Student: The target is a DUF305 domain-containing protein from Caballeronia.

Target sequence: MIQGKTNLPYTGDADYDFVAQMTPLYQGAVDVAKVELQYGKDPELRKLAQSMVYSQQAQLNFMRTWLQTHQPAPTSKQ

Starting antibody Fv: VH: EVKLVESGPELKKPGETVKISCKASGFFSDDDIMNWVKQAPGKGLKWMGWILVEFGATTYADDFKGRFAFSLETSASTAYLQINNLKNEDTATYFCARSLLEQQYLNYWGQGTTLTVSS VL: DIVMTQAPATLSVTPGDRVSLSCRASQSVFTAVYWYQQKSHESPRLLLKYARIPVSGIPSRFSGSGSGSDFTLTINSVEPEDVGMYYCQNSVTEIGTFGGGTKLEIK

Tutor: All structures and binding effects here are model predictions, not experimental findings.

Student: Numbering each chain sequentially, does predicted binding rise after heavy-chain L101F?

Tutor: No, it falls. In CDR-H3, L101 lies against target V53, Y54 and Q57, and its backbone hydrogen-bonds to N61. The mutant has no reliable pose, so the ring may fit poorly in these particular surroundings.

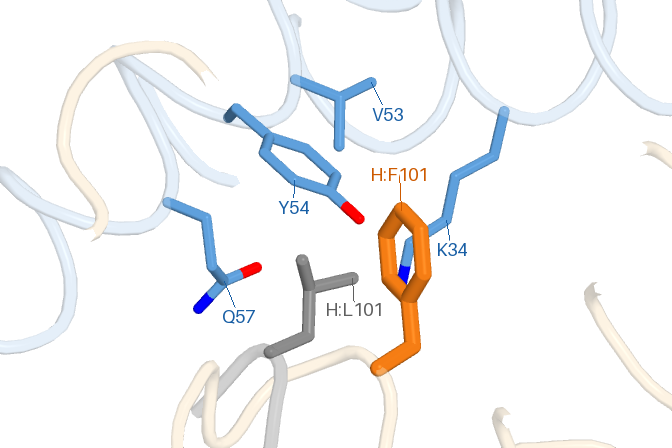
Heavy-chain L101F, with the old side chain gray, the new one orange, and target K34, V53, Y54 and Q57 blue. These views use one predicted model apiece and draw its polar contacts as dashes; the text follows the consensus of the predictions, so the two can differ.

Student: What happens to predicted affinity with heavy-chain F55L + L101E and light-chain E94T?

Tutor: It falls, and the pose is uncertain. Heavy-chain F55 covered target K34 and L37, and light-chain E94 touched S51 and Y54. A charge beside target V53 and Y54 could be costly, but no substitution is isolated.

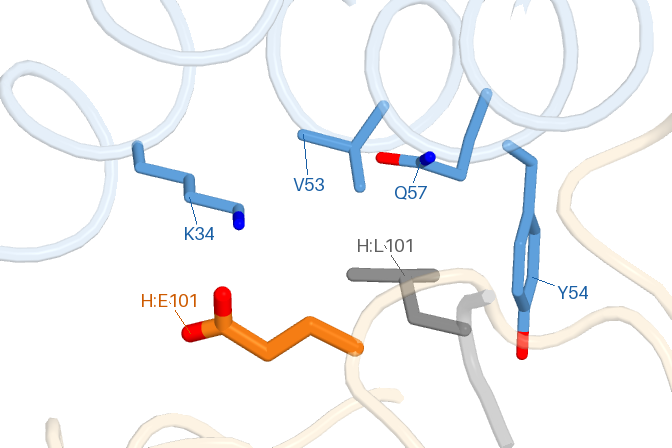
Heavy-chain L101E with target K34, V53, Y54 and Q57.

Student: Tell me what light-chain A32N does to modelled affinity.

Tutor: It raises it. This CDR-L1 alanine had no stable contact, whereas asparagine's amide reaches the backbone of target A58 and forms a hydrogen bond. Light-chain Y50 also settles against target N61 and T65. This mutant becomes the parent.

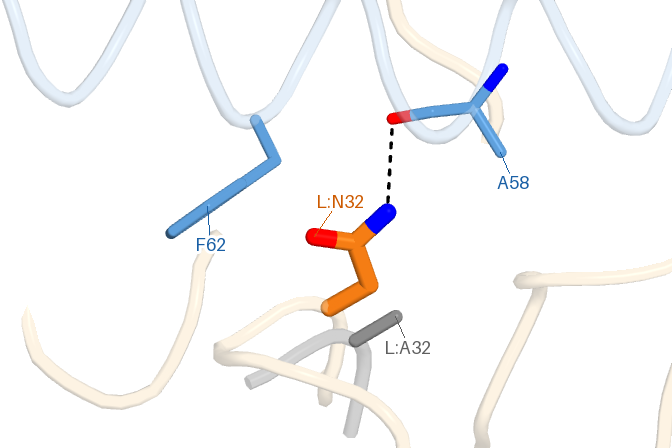
Light-chain A32N with target A58 and F62.

Student: Does predicted binding rise after heavy-chain T58R + L101R and light-chain I53W + S91G?

Tutor: No, it falls steeply, leaving no dependable pose. Heavy-chain T58 made a backbone hydrogen bond to target Q50, while both light-chain residues only grazed the target. Arginine seems ill suited to the leucine's largely nonpolar site, though any of the substitutions could contribute.

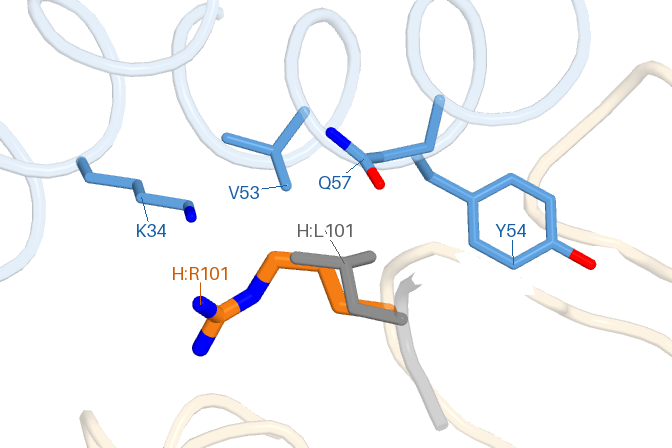
Heavy-chain L101R with target K34, V53, Y54 and Q57.

Student: What happens to computed affinity with heavy-chain L52W and light-chain S91T?

Tutor: It rises, giving a new parent. In CDR-H2, L52 made no lasting contact, but the broad tryptophan ring spans target K34, L37 and V53. Light-chain 91 still only brushes target Y54 and A58, so the ring is the likelier cause.

Light-chain E94 also gains a hydrogen bond to target Q50. On the heavy chain, F55 leaves target K34, A57 withdraws from Q50, and L101 loses its bond to N61.

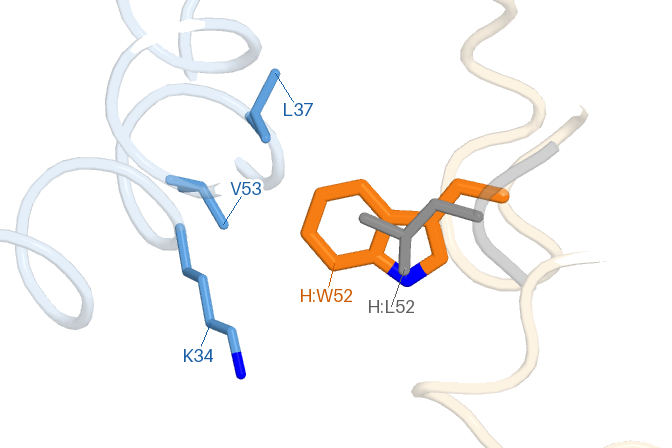
Heavy-chain L52W with target K34, L37 and V53.

Student: Tell me what heavy-chain Q104L does to predicted affinity.

Tutor: It lowers it sharply. This CDR-H3 glutamine rests on target Y54 and A58 and hydrogen-bonds to the Y54 backbone. Leucine keeps only the packing on Y54, and the contacts from heavy-chain L101 to Y54 and light-chain E94 to Q50 also go. The amide probably anchors the loop.

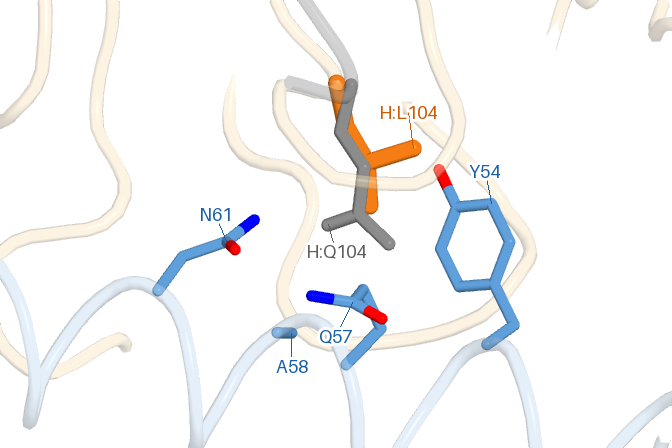
Heavy-chain Q104L with target Y54, Q57, A58 and N61.

Student: Does modelled binding rise after heavy-chain L101K?

Tutor: No, it drops a long way. Leucine sat on target V53 and Y54, while lysine finds no steady partner. Heavy-chain W52 also loses target K34, although Q104 gains a bond to the A58 backbone. This patch probably disfavors a charge.

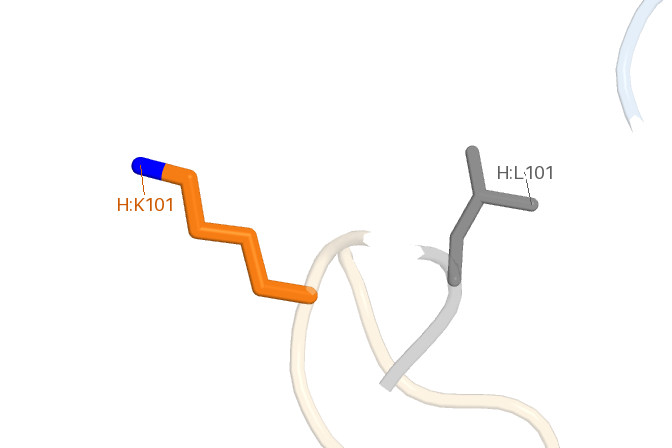
Heavy-chain L101K, with the old binder laid onto the new pose and no target residue near enough to draw.

Student: What happens to predicted affinity with heavy-chain M34F + L101F and light-chain F30L + T91S?

Tutor: It rises, and all four carry forward. Heavy-chain F101 extends the leucine's reach from target V53 and Y54 to V30, K34 and Q57. Heavy-chain F55 regains target K34, and Q104 adds packing on Q57 and a bond to the A58 backbone. Heavy-chain 34 stays off the interface, light-chain 30 still touches target Q59 and F62, and light-chain 91 remains marginal.

L101F alone hurt the starting design, so its value seems to depend on its surroundings, perhaps heavy-chain W52 or F34.

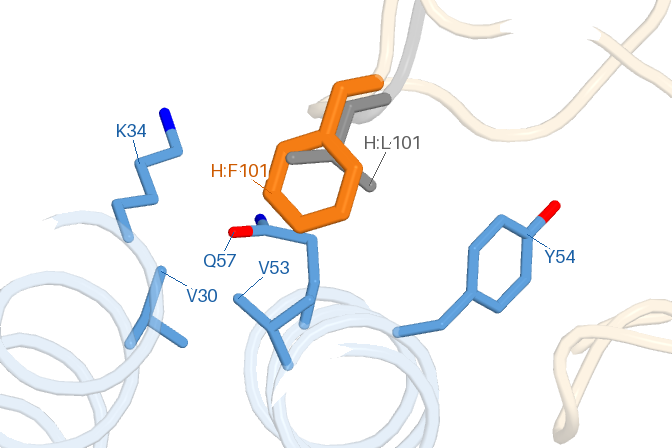
Heavy-chain L101F with target V30, K34, V53, Y54 and Q57.

Student: Tell me what heavy-chain T58G + T59F does to computed affinity.

Tutor: It lowers it greatly. Both CDR-H2 threonines hydrogen-bonded to target Q50, T58 through its backbone, and their replacements scarcely reach it. Heavy-chain W50 and light-chain E94 lose Q50 too, and heavy-chain F101 loses V30. Glycine may loosen the backbone, while phenylalanine lacks threonine's hydroxyl.

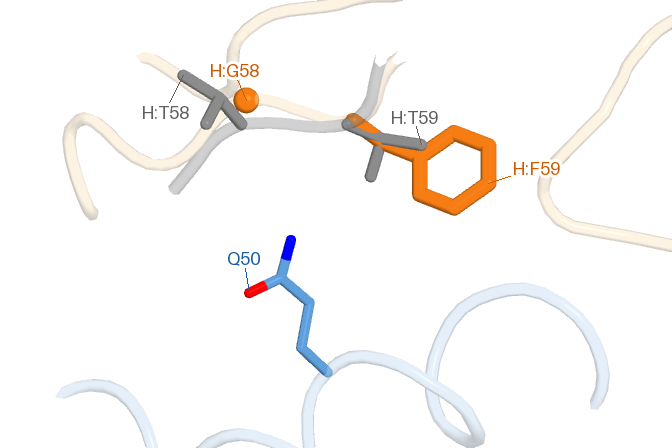
Heavy-chain T58G + T59F with target Q50.

Student: Does predicted binding rise after heavy-chain N107D and light-chain S91D + G96N?

Tutor: No, it falls. Light-chain N96 bonds to target Y54, which glycine did not, and light-chain Y50 bonds to N61. But heavy-chain D31 loses its salt bridge to target K34, and Q104 lets go of A58. Heavy-chain 107 makes no contact either way. Light-chain D91 may put an unpaired charge near target Y54 and A58.

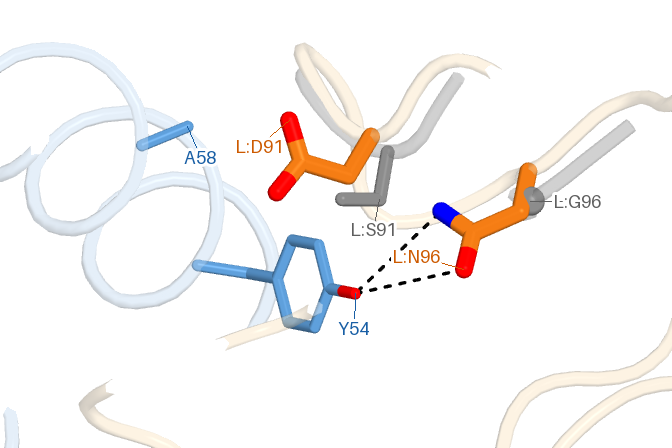
Light-chain S91D + G96N with target Y54 and A58.

Student: What happens to modelled affinity with heavy-chain A57V + E102S and light-chain G96N?

Tutor: It rises, making this the parent. Heavy-chain V57 packs against target Q50, which the smaller alanine hardly reached. Heavy-chain S102 keeps the backbone bond to target N61 and adds one to Q57. Light-chain N96 only skims Y54, and the salt bridge from heavy-chain D31 to K34 disappears, so it seems dispensable. The credit cannot be divided.

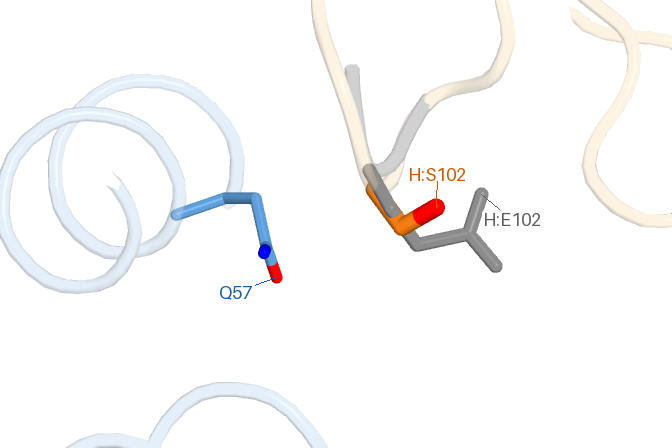
Heavy-chain E102S with target Q57.

Student: Tell me what heavy-chain S102R + Q104M with light-chain I53T does to predicted affinity.

Tutor: It lowers it. Heavy-chain R102 trades the bond to target Q57 for packing and brings a positive charge near K34. Heavy-chain M104 keeps glutamine's packing but loses its bonds to the Y54 and A58 backbone. Light-chain 53 loses a faint touch on target T65.

Light-chain N96 gains a bond to target Y54, but V92 loses one to S55, and heavy-chain F101 leaves V30. Repulsion and missing bonds are both plausible causes.

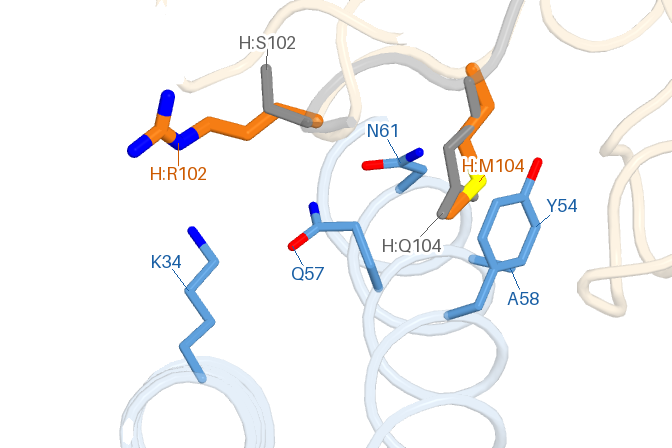
Heavy-chain S102R + Q104M with target K34, Y54, Q57, A58 and N61.

Student: Does computed binding rise after heavy-chain W52N + F55V + F101S?

Tutor: No, it falls heavily, and no pose can be trusted. Together, those rings covered target V30, K34, L37, Q38, V53, Y54 and Q57. Smaller side chains presumably leave much of that surface bare.

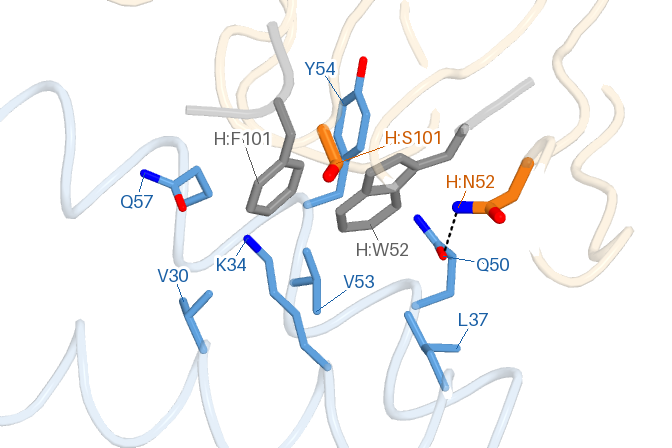
Heavy-chain W52N + F101S with target V30, K34, L37, Q50, V53, Y54 and Q57.

Student: What happens to predicted affinity with heavy-chain D31S + F101T and light-chain N32R + I53Y?

Tutor: It falls steeply, again without a reliable pose. Heavy-chain D31 and light-chain I53 had little or no contact. The likelier losses are the broad packing of heavy-chain F101 and the bond from light-chain N32 to target A58.

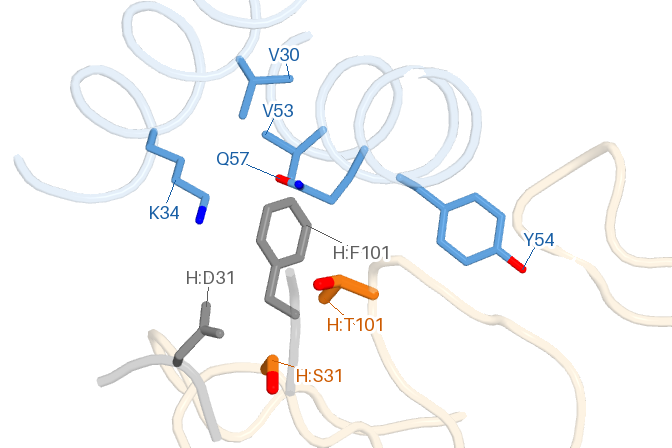
Heavy-chain D31S + F101T with target V30, K34, V53, Y54 and Q57.

Student: Tell me what heavy-chain I33L + Q104L does to modelled affinity.

Tutor: It lowers it. CDR-H1 position 33 only grazes target Y54 either way. Heavy-chain L104 keeps the packing but cannot bond to the Y54 and A58 backbone. Heavy-chain F101 also loses target V30, and light-chain V92 loses S55. New contacts from heavy-chain W52 to L37, heavy-chain Q103 to N61 and light-chain N96 to Y54 evidently do not compensate.

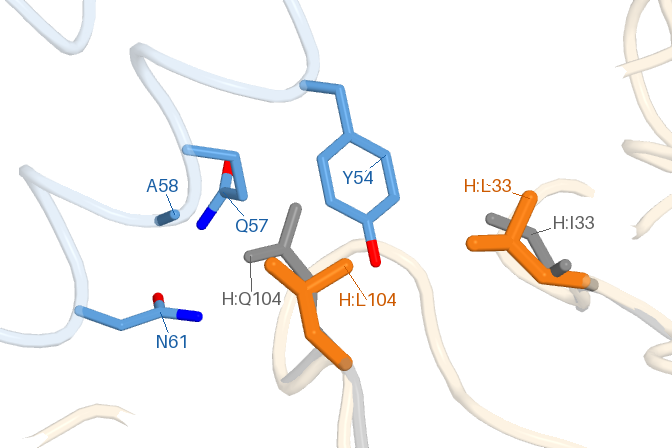
Heavy-chain I33L + Q104L with target Y54, Q57, A58 and N61.

Student: Does predicted binding rise after heavy-chain I33L + Q103E?

Tutor: No, it stays about flat, so the parent stands. Heavy-chain L33 now packs against target Y54 and W52 gains L37, while F101 loses V30. Heavy-chain 103 just brushes target N61 as either residue. With I33L tolerated here, Q104L looks responsible for the previous drop.

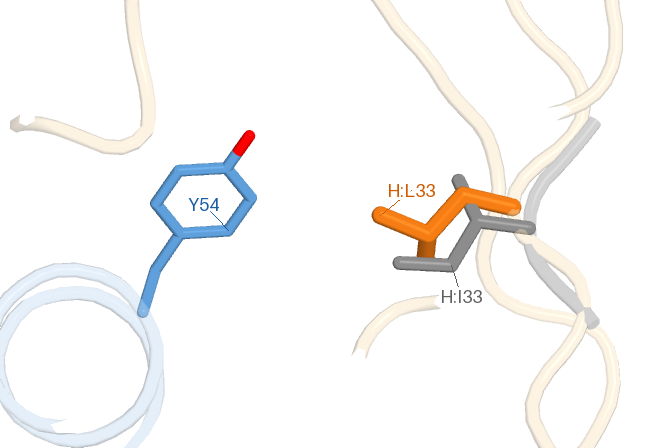
Heavy-chain I33L with target Y54.

Student: Which design comes out best?

Tutor: The one carrying heavy-chain M34F + L52W + A57V + L101F + E102S and light-chain F30L + A32N + G96N. It is predicted to bind far better than the start, with a confidently modelled interface.

Its sequence: VH: EVKLVESGPELKKPGETVKISCKASGFFSDDDIFNWVKQAPGKGLKWMGWIWVEFGVTTYADDFKGRFAFSLETSASTAYLQINNLKNEDTATYFCARSLFSQQYLNYWGQGTTLTVSS VL: DIVMTQAPATLSVTPGDRVSLSCRASQSVLTNVYWYQQKSHESPRLLLKYARIPVSGIPSRFSGSGSGSDFTLTINSVEPEDVGMYYCQNSVTEINTFGGGTKLEIK

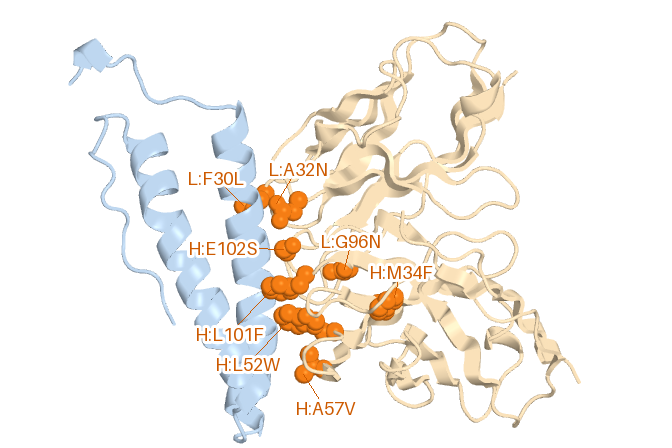
The final complex, with the target pale blue, the binder pale orange, and side chains that differ from the start as orange spheres.

Student: What does this target want from a binder?

Tutor: The predictions favor aromatic cover over its helical surface around V30, K34, L37, V53 and Y54, supplied by heavy-chain W50, W52, F55 and F101, although F101 suits only some surroundings. Light-chain L30 and T31 cover target F62.

They also favor well-placed hydrogen bonds: glutamine at heavy-chain 104 for the target's Y54 and A58 backbone, asparagine at light-chain 32 for A58, and the backbone of heavy-chain S102 for Q57 and N61. Target Q50 is held by heavy-chain T58 and T59 and light-chain E94, with heavy-chain V57 packed alongside.

They argue against charged or small polar residues at heavy-chain 101, nonpolar replacements for Q104, and disturbing the threonine pair. More tentatively, they disfavor a positive charge near target K34 and an acid at light-chain 91.